# Fitting a nanobody to a strand edge of Ycf40

An exposed β-strand poses a double chemical problem: its backbone needs hydrogen-bond partners, while its nonpolar side chains favor burial. The site studied here, on the Ycf40 protein of Cyanidioschyzon merolae, combined such a strand with a neighboring helix and basic loop residues. All structures and outcomes below were computational predictions, not laboratory measurements.

Target: MLVIYINGHLTLFKRVMTLQELLDFLKAPLHLITVELNGKVVPSGQWKSISLKSRDRLEIITFAPGG

Starting nanobody: QVQLVESGGGLVQAGDSLRLSCAASGRTDNILAMGWFRQALGKEREFVAVIVWSDGSPYYTDSVKGRFTISRDNAKNTVYLQMNSLKPEDTAVYYCARADGDFVTISKPGSPNIYWGQGTQVTVSS

Predicted starting complex, target first:
Amino acid sequence: MLVIYINGHLTLFKRVMTLQELLDFLKAPLHLITVELNGKVVPSGQWKSISLKSRDRLEIITFAPGG
Amino acid sequence: QVQLVESGGGLVQAGDSLRLSCAASGRTDNILAMGWFRQALGKEREFVAVIVWSDGSPYYTDSVKGRFTISRDNAKNTVYLQMNSLKPEDTAVYYCARADGDFVTISKPGSPNIYWGQGTQVTVSS
């Protein structure tokens, strides 16, 4: 069980995931986002090596082209 | 067929305590979590507390931390909300919620994997 905050919303998953797996599950636009984990920016090269744990706080910031 | 039966609401004064309970019926082997939302007059339904069914881990919205305690009784498939030090801003209809399956976002109403009770009124007068 993984219980994390995503953009301030509590989200429950029945299985553990890496940050990359979570972003893929959410279908996030990977080339348009910045990801902060517990207040620190995480470069995209590290997303596959980070295992999320319960009570982690994830901020996904999406850049809106032209707007 | 999932049914949720809430009880324990009422009219109290600021500083008082109330205990809400909610019993789940139907298939109970697929419960991911149970918890409570509330809706004040003229506002949208908001998250209050949830308990993970597998291990009993509690999670709370910030405004109730230290005052409310969520707990469960696995044998009765029942979730409880102990509400202490109640404030007028806690006045709302409190809804029991049950999340089933493999994934749920605890956010505003409309999530398809959440079942809701009918609600119980909690009124806190100053």

Residues were numbered sequentially along each chain rather than by an antibody convention, and all mutations were in the binder. Initially, CDR3 residues D102, V104 and I106 paired backbone to backbone with target K14, L12 and L10, respectively. This design served as the first lead.

## 1. Positions 32 and 59

L32→Y + Y59→H was predicted to be damaging. In the lead, CDR1 residue L32 lay against target M1, L12 and K14, and CDR2 residue Y59 against target V3, L10 and R55. The variant could not be placed reliably, leaving crowding by tyrosine and the polarity of histidine as possible causes.

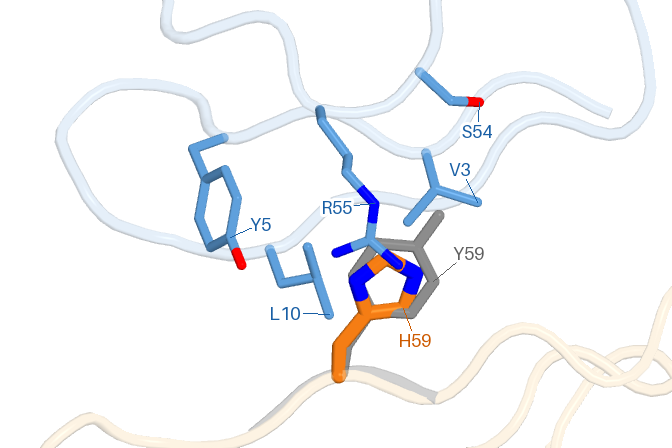
Y59→H overlaid on the earlier pose near target V3, L10 and R55, with the old side chain gray, the new one orange and target residues blue. In every panel, a dashed line is a polar contact in that particular model; the description keeps to bonds found in a majority of the models.

## 2. Positions 59 and 103

Y59→F + F103→Y was predicted to be tolerated, and the lead stood. F59 retained target V3 and R55, exchanging L10 for S54, while Y103 in CDR3 still covered target F13 and F25. Both mutations preserved an aromatic ring, which probably explained the similar result.

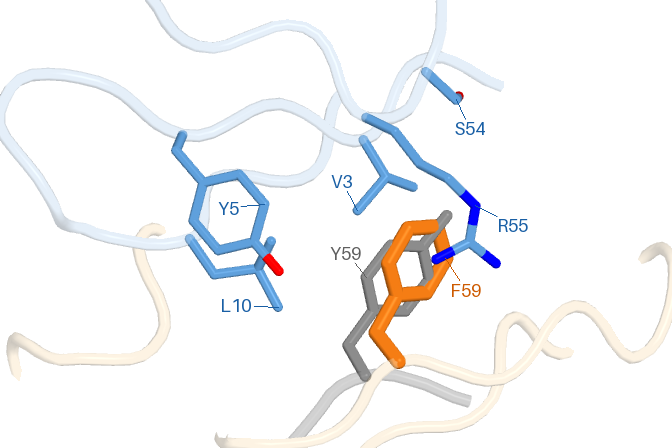
Y59→F beside target V3, S54 and R55.

## 3. Position 103

F103→G was also predicted to be tolerated, without replacing the lead. Packing on target F13 and F25 disappeared, as did the salt bridge from binder D102 to target K14. A new backbone hydrogen bond between G103 and target L12 may have compensated.

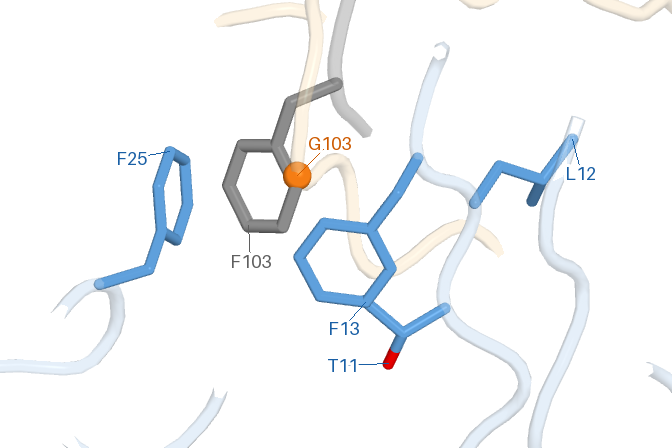
F103→G near target L12, F13 and F25.

## 4. Positions 103 and 106

Combining F103→Y + I106→F was predicted to be advantageous, and this variant became the current lead. Y103 added target T11 to its aromatic contacts. F106 kept the backbone bond to target L10 and the packing on L10 and L12. Its larger ring may have covered those leucines better, although neither mutation was tested alone.

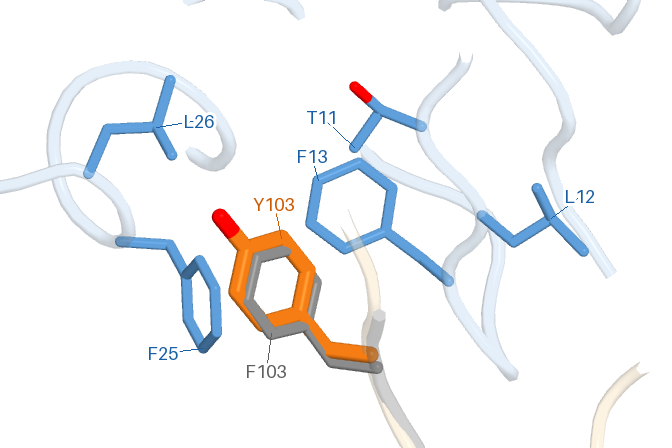
F103→Y with target T11, F13 and F25.

## 5. Positions 50 and 59

The pair V50→H + Y59→L was predicted to be severely damaging. In the current lead, V50 of CDR2 touched target L10, and Y59 rested on target V3, S54 and R55. No dependable binding arrangement emerged. Either histidine beside a leucine or removal of the tyrosine ring could have been responsible.

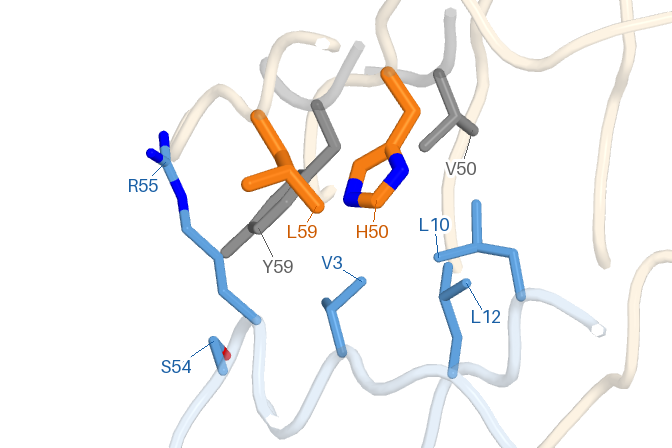
V50→H + Y59→L near target V3, L10 and R55.

## 6. Position 50

V50→I was predicted to be strongly advantageous and was carried forward. Valine had reached only target L10, whereas isoleucine also reached L12. Binder T105 gained packing on target T11, and binder V104 lost its packing on L12. The extra methylene group plausibly filled a hydrophobic gap beside the leucines.

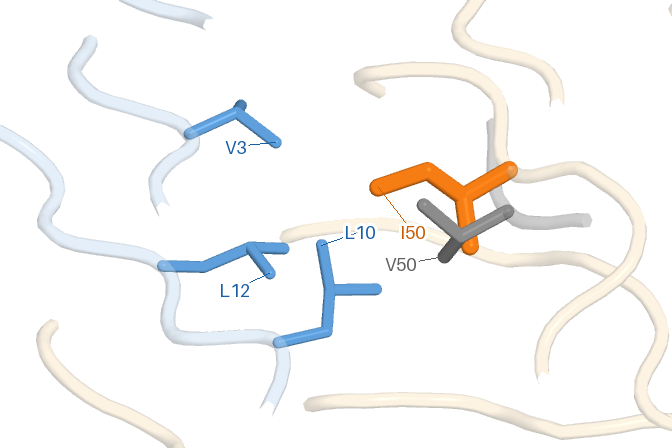
V50→I beside target L10 and L12.

## 7. Position 103

In this background, Y103→G was predicted to be highly damaging. Tyrosine had spanned target T11, F13 and F25, but glycine only grazed L12 and F13. The backbone bond seen in variant 3 did not appear, suggesting that the ring was dispensable only when the loop could compensate.

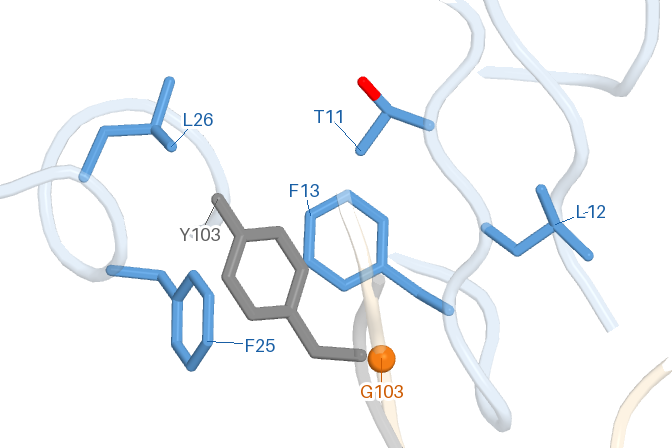
Y103→G near target T11, F13 and F25.

## 8. Positions 103 and 105

Y103→R + T105→S was predicted to be severely damaging. Arginine still reached target F13 and F25 but lost T11, while serine touched T11 without threonine's hydrogen bond. Either that missing bond or a charge against aromatic rings might have been costly.

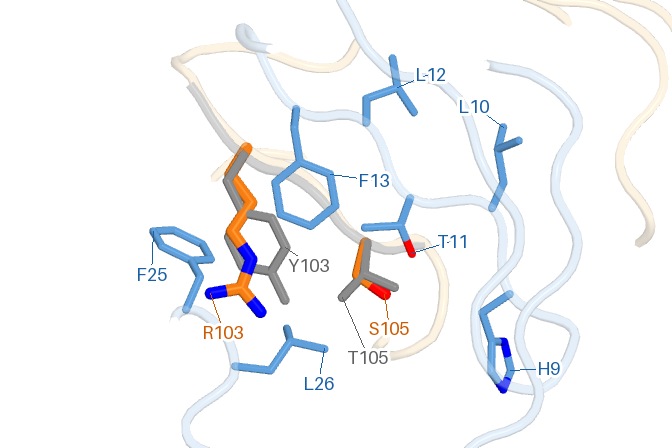
Y103→R + T105→S with target T11, F13 and F25.

## 9. Positions 59 and 103

For Y59→G + Y103→R, the predicted effect was very damaging, and the binder's placement became uncertain. The variant removed both the ring facing target V3, S54 and R55 and the ring facing T11, F13 and F25, so their contributions could not be separated.

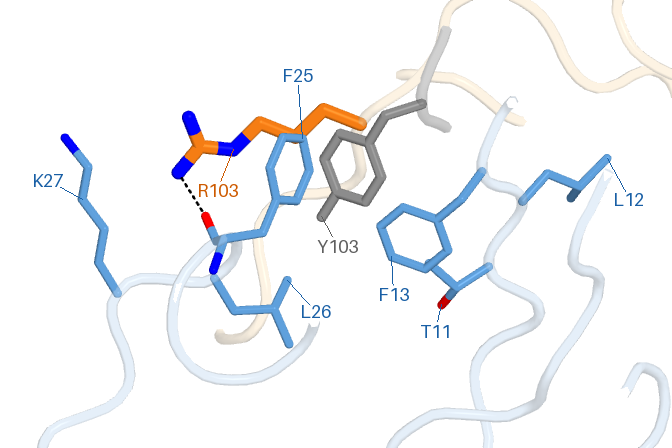
Y103→R near target F13, F25 and K27.

## 10. Position 33

A33→F alone was predicted to be highly damaging. This CDR1 alanine had only brushed target L12, and with phenylalanine no convincing complex formed. The slight original contact probably did not signify room for a ring.

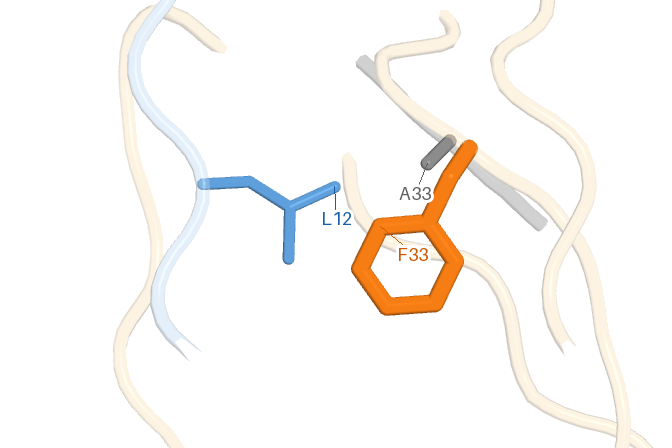
A33→F beside target L12.

## 11. Positions 103 and 107

Y103→G + S107→G was predicted to be severely damaging. G103 again gave up the packing on target T11, F13 and F25, and G107 in CDR3 scarcely met target H9, where serine had rested. Because Y103→G was already very costly alone, the effect of G107 remained unclear.

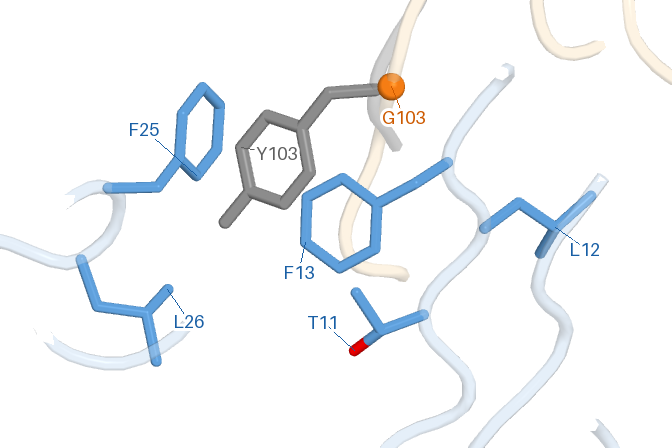
Y103→G beside target L12, F13 and F25.

## 12. Positions 50 and 107

The variant I50→V + S107→T was predicted to be strongly damaging. V50 held target L10 but no longer reached L12, while T107 preserved the contact with target H9. Reversing the gain of variant 6 was the likeliest explanation, although threonine was not tested separately.

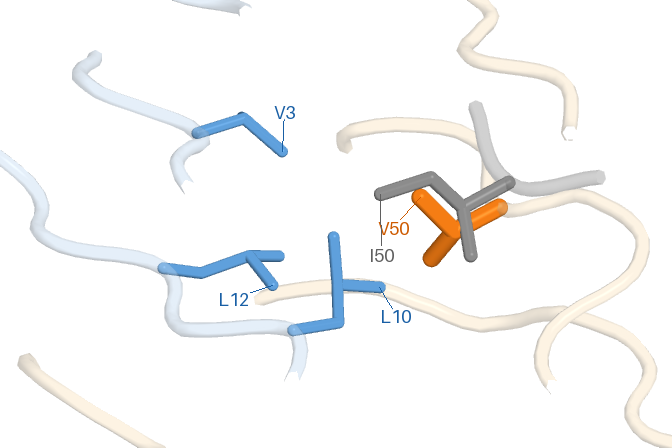
I50→V with target L10 and L12.

## 13. Position 104

Though chemically conservative, V104→L was predicted to be severely damaging. Valine had paired its backbone with target L12, and the leucine variant had no reliable binding geometry. β-branched residues favor extended strands, so valine may have held CDR3 in its pairing conformation.

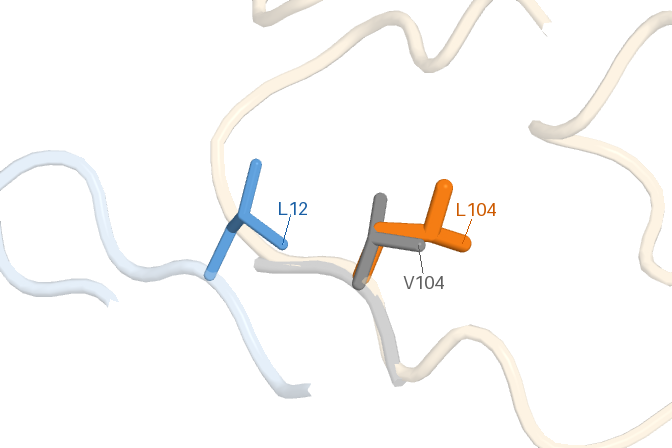
V104→L beside target L12.

## 14. Positions 33 and 105

A33→L + T105→V was predicted to be very damaging. L33 now pressed against target L12, but binder I50 lost that contact, suggesting competition for space. V105 touched target T11 yet lacked a hydroxyl to hydrogen-bond with it, and binder Y103 also lost T11. Either mutation could have contributed.

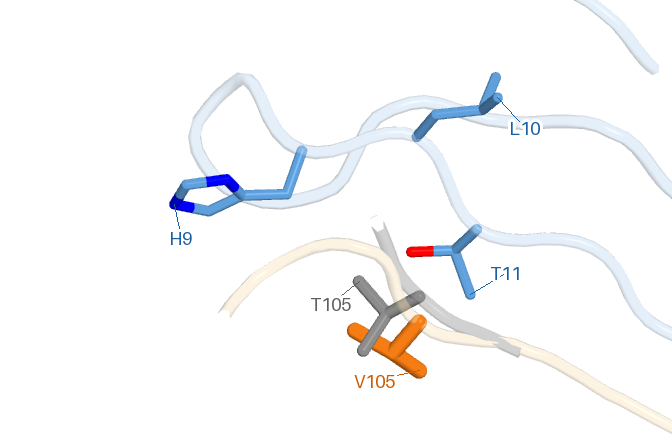
T105→V along target H9, L10 and T11.

## 15. Positions 59 and 106

Together, Y59→I + F106→W were predicted to be highly damaging. I59 retained only target V3, and the backbone hydrogen bond from neighboring binder P58 to target R55 vanished. W106 stayed paired with target L10 but lost L12. Isoleucine may have offered too little reach, or tryptophan too much bulk.

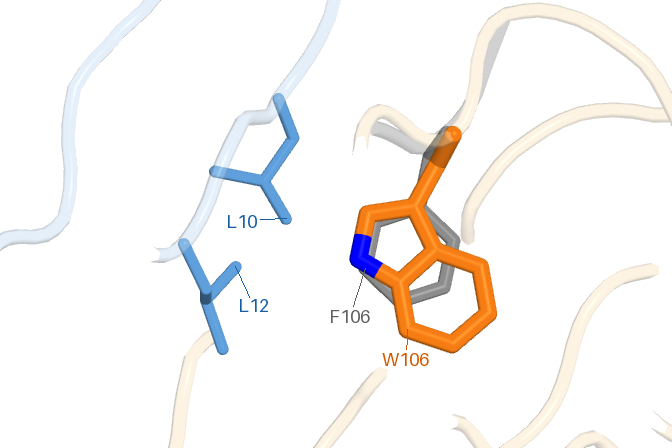
F106→W beside target L10 and L12.

## 16. Positions 33 and 107

A33→G + S107→K was predicted to be advantageous and became the current lead. Like alanine, G33 only skimmed target L12, and K107 took over serine's packing on target H9. These contacts did not explain the gain, which could not be assigned to either mutation.

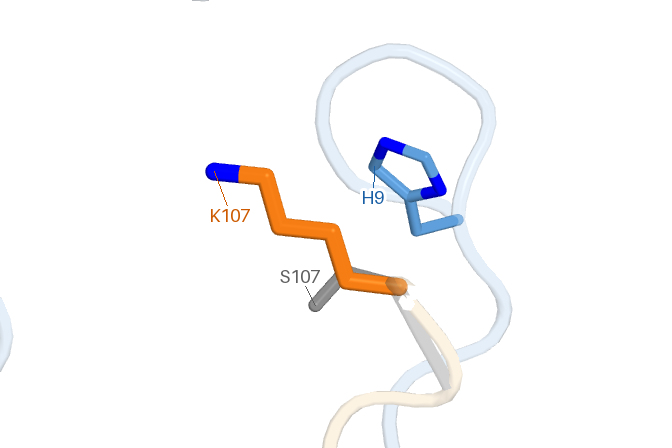
S107→K beside target H9.

## 17. Position 104

V104→Y was predicted to be severely damaging. Valine's backbone had bonded to target L12, whereas the tyrosine variant could not be positioned with confidence. Like leucine, tyrosine is larger and lacks β-branching, so it may have disturbed the strand pairing.

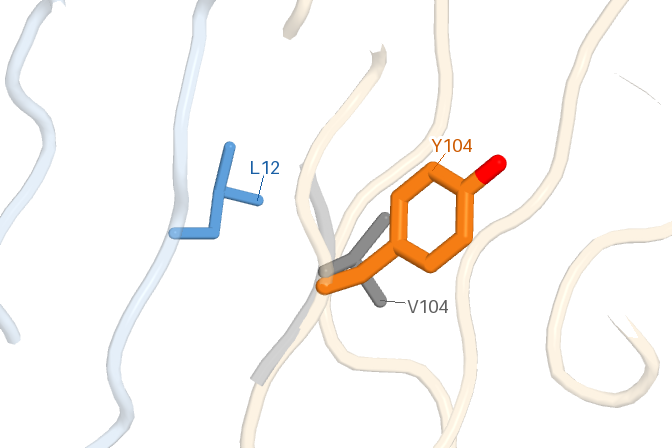
V104→Y beside target L12.

## What the target favored

The best design was variant 16, carrying A33→G + V50→I + F103→Y + I106→F + S107→K. It was predicted to be far better than the start, although its interface was modelled with only moderate confidence.

Final nanobody: QVQLVESGGGLVQAGDSLRLSCAASGRTDNILGMGWFRQALGKEREFVAIIVWSDGSPYYTDSVKGRFTISRDNAKNTVYLQMNSLKPEDTAVYYCARADGDYVTFKKPGSPNIYWGQGTQVTVSS

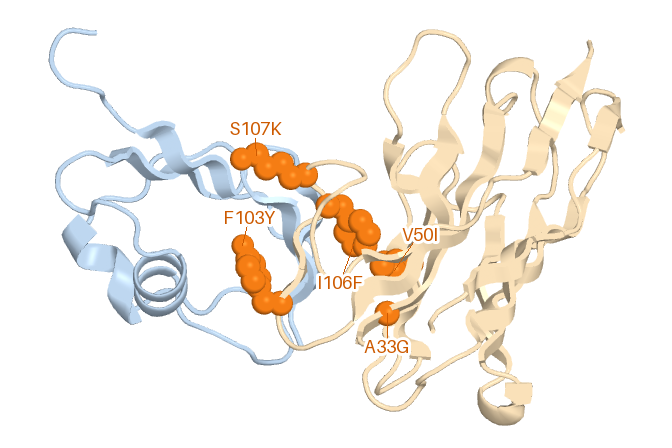
The final complex, with the target pale blue, the binder pale orange and the mutated side chains as orange spheres.

The predictions favored a CDR3 strand paired with target L10, L12 and K14, with binder D102 supplying a salt bridge to K14 and a compact valine at 104. The target's leucines were best covered by isoleucine at binder position 50, the clearest single gain, accompanied by phenylalanine at 106. The preferred designs also had threonine at 105 to hydrogen-bond with target T11, and aromatic rings at 103, facing target F13 and F25, and at 59, facing target V3 and R55. Binder L32 covered target M1, L12 and K14, while lysine at 107 was accommodated beside target H9.

The predictions argued against enlarging binder position 33 or 104, and against removing the ring at 103 from the improved interface. Variants lacking the hydroxyl or methyl of T105, or tyrosine or phenylalanine at 59, also fared poorly, though always alongside another mutation.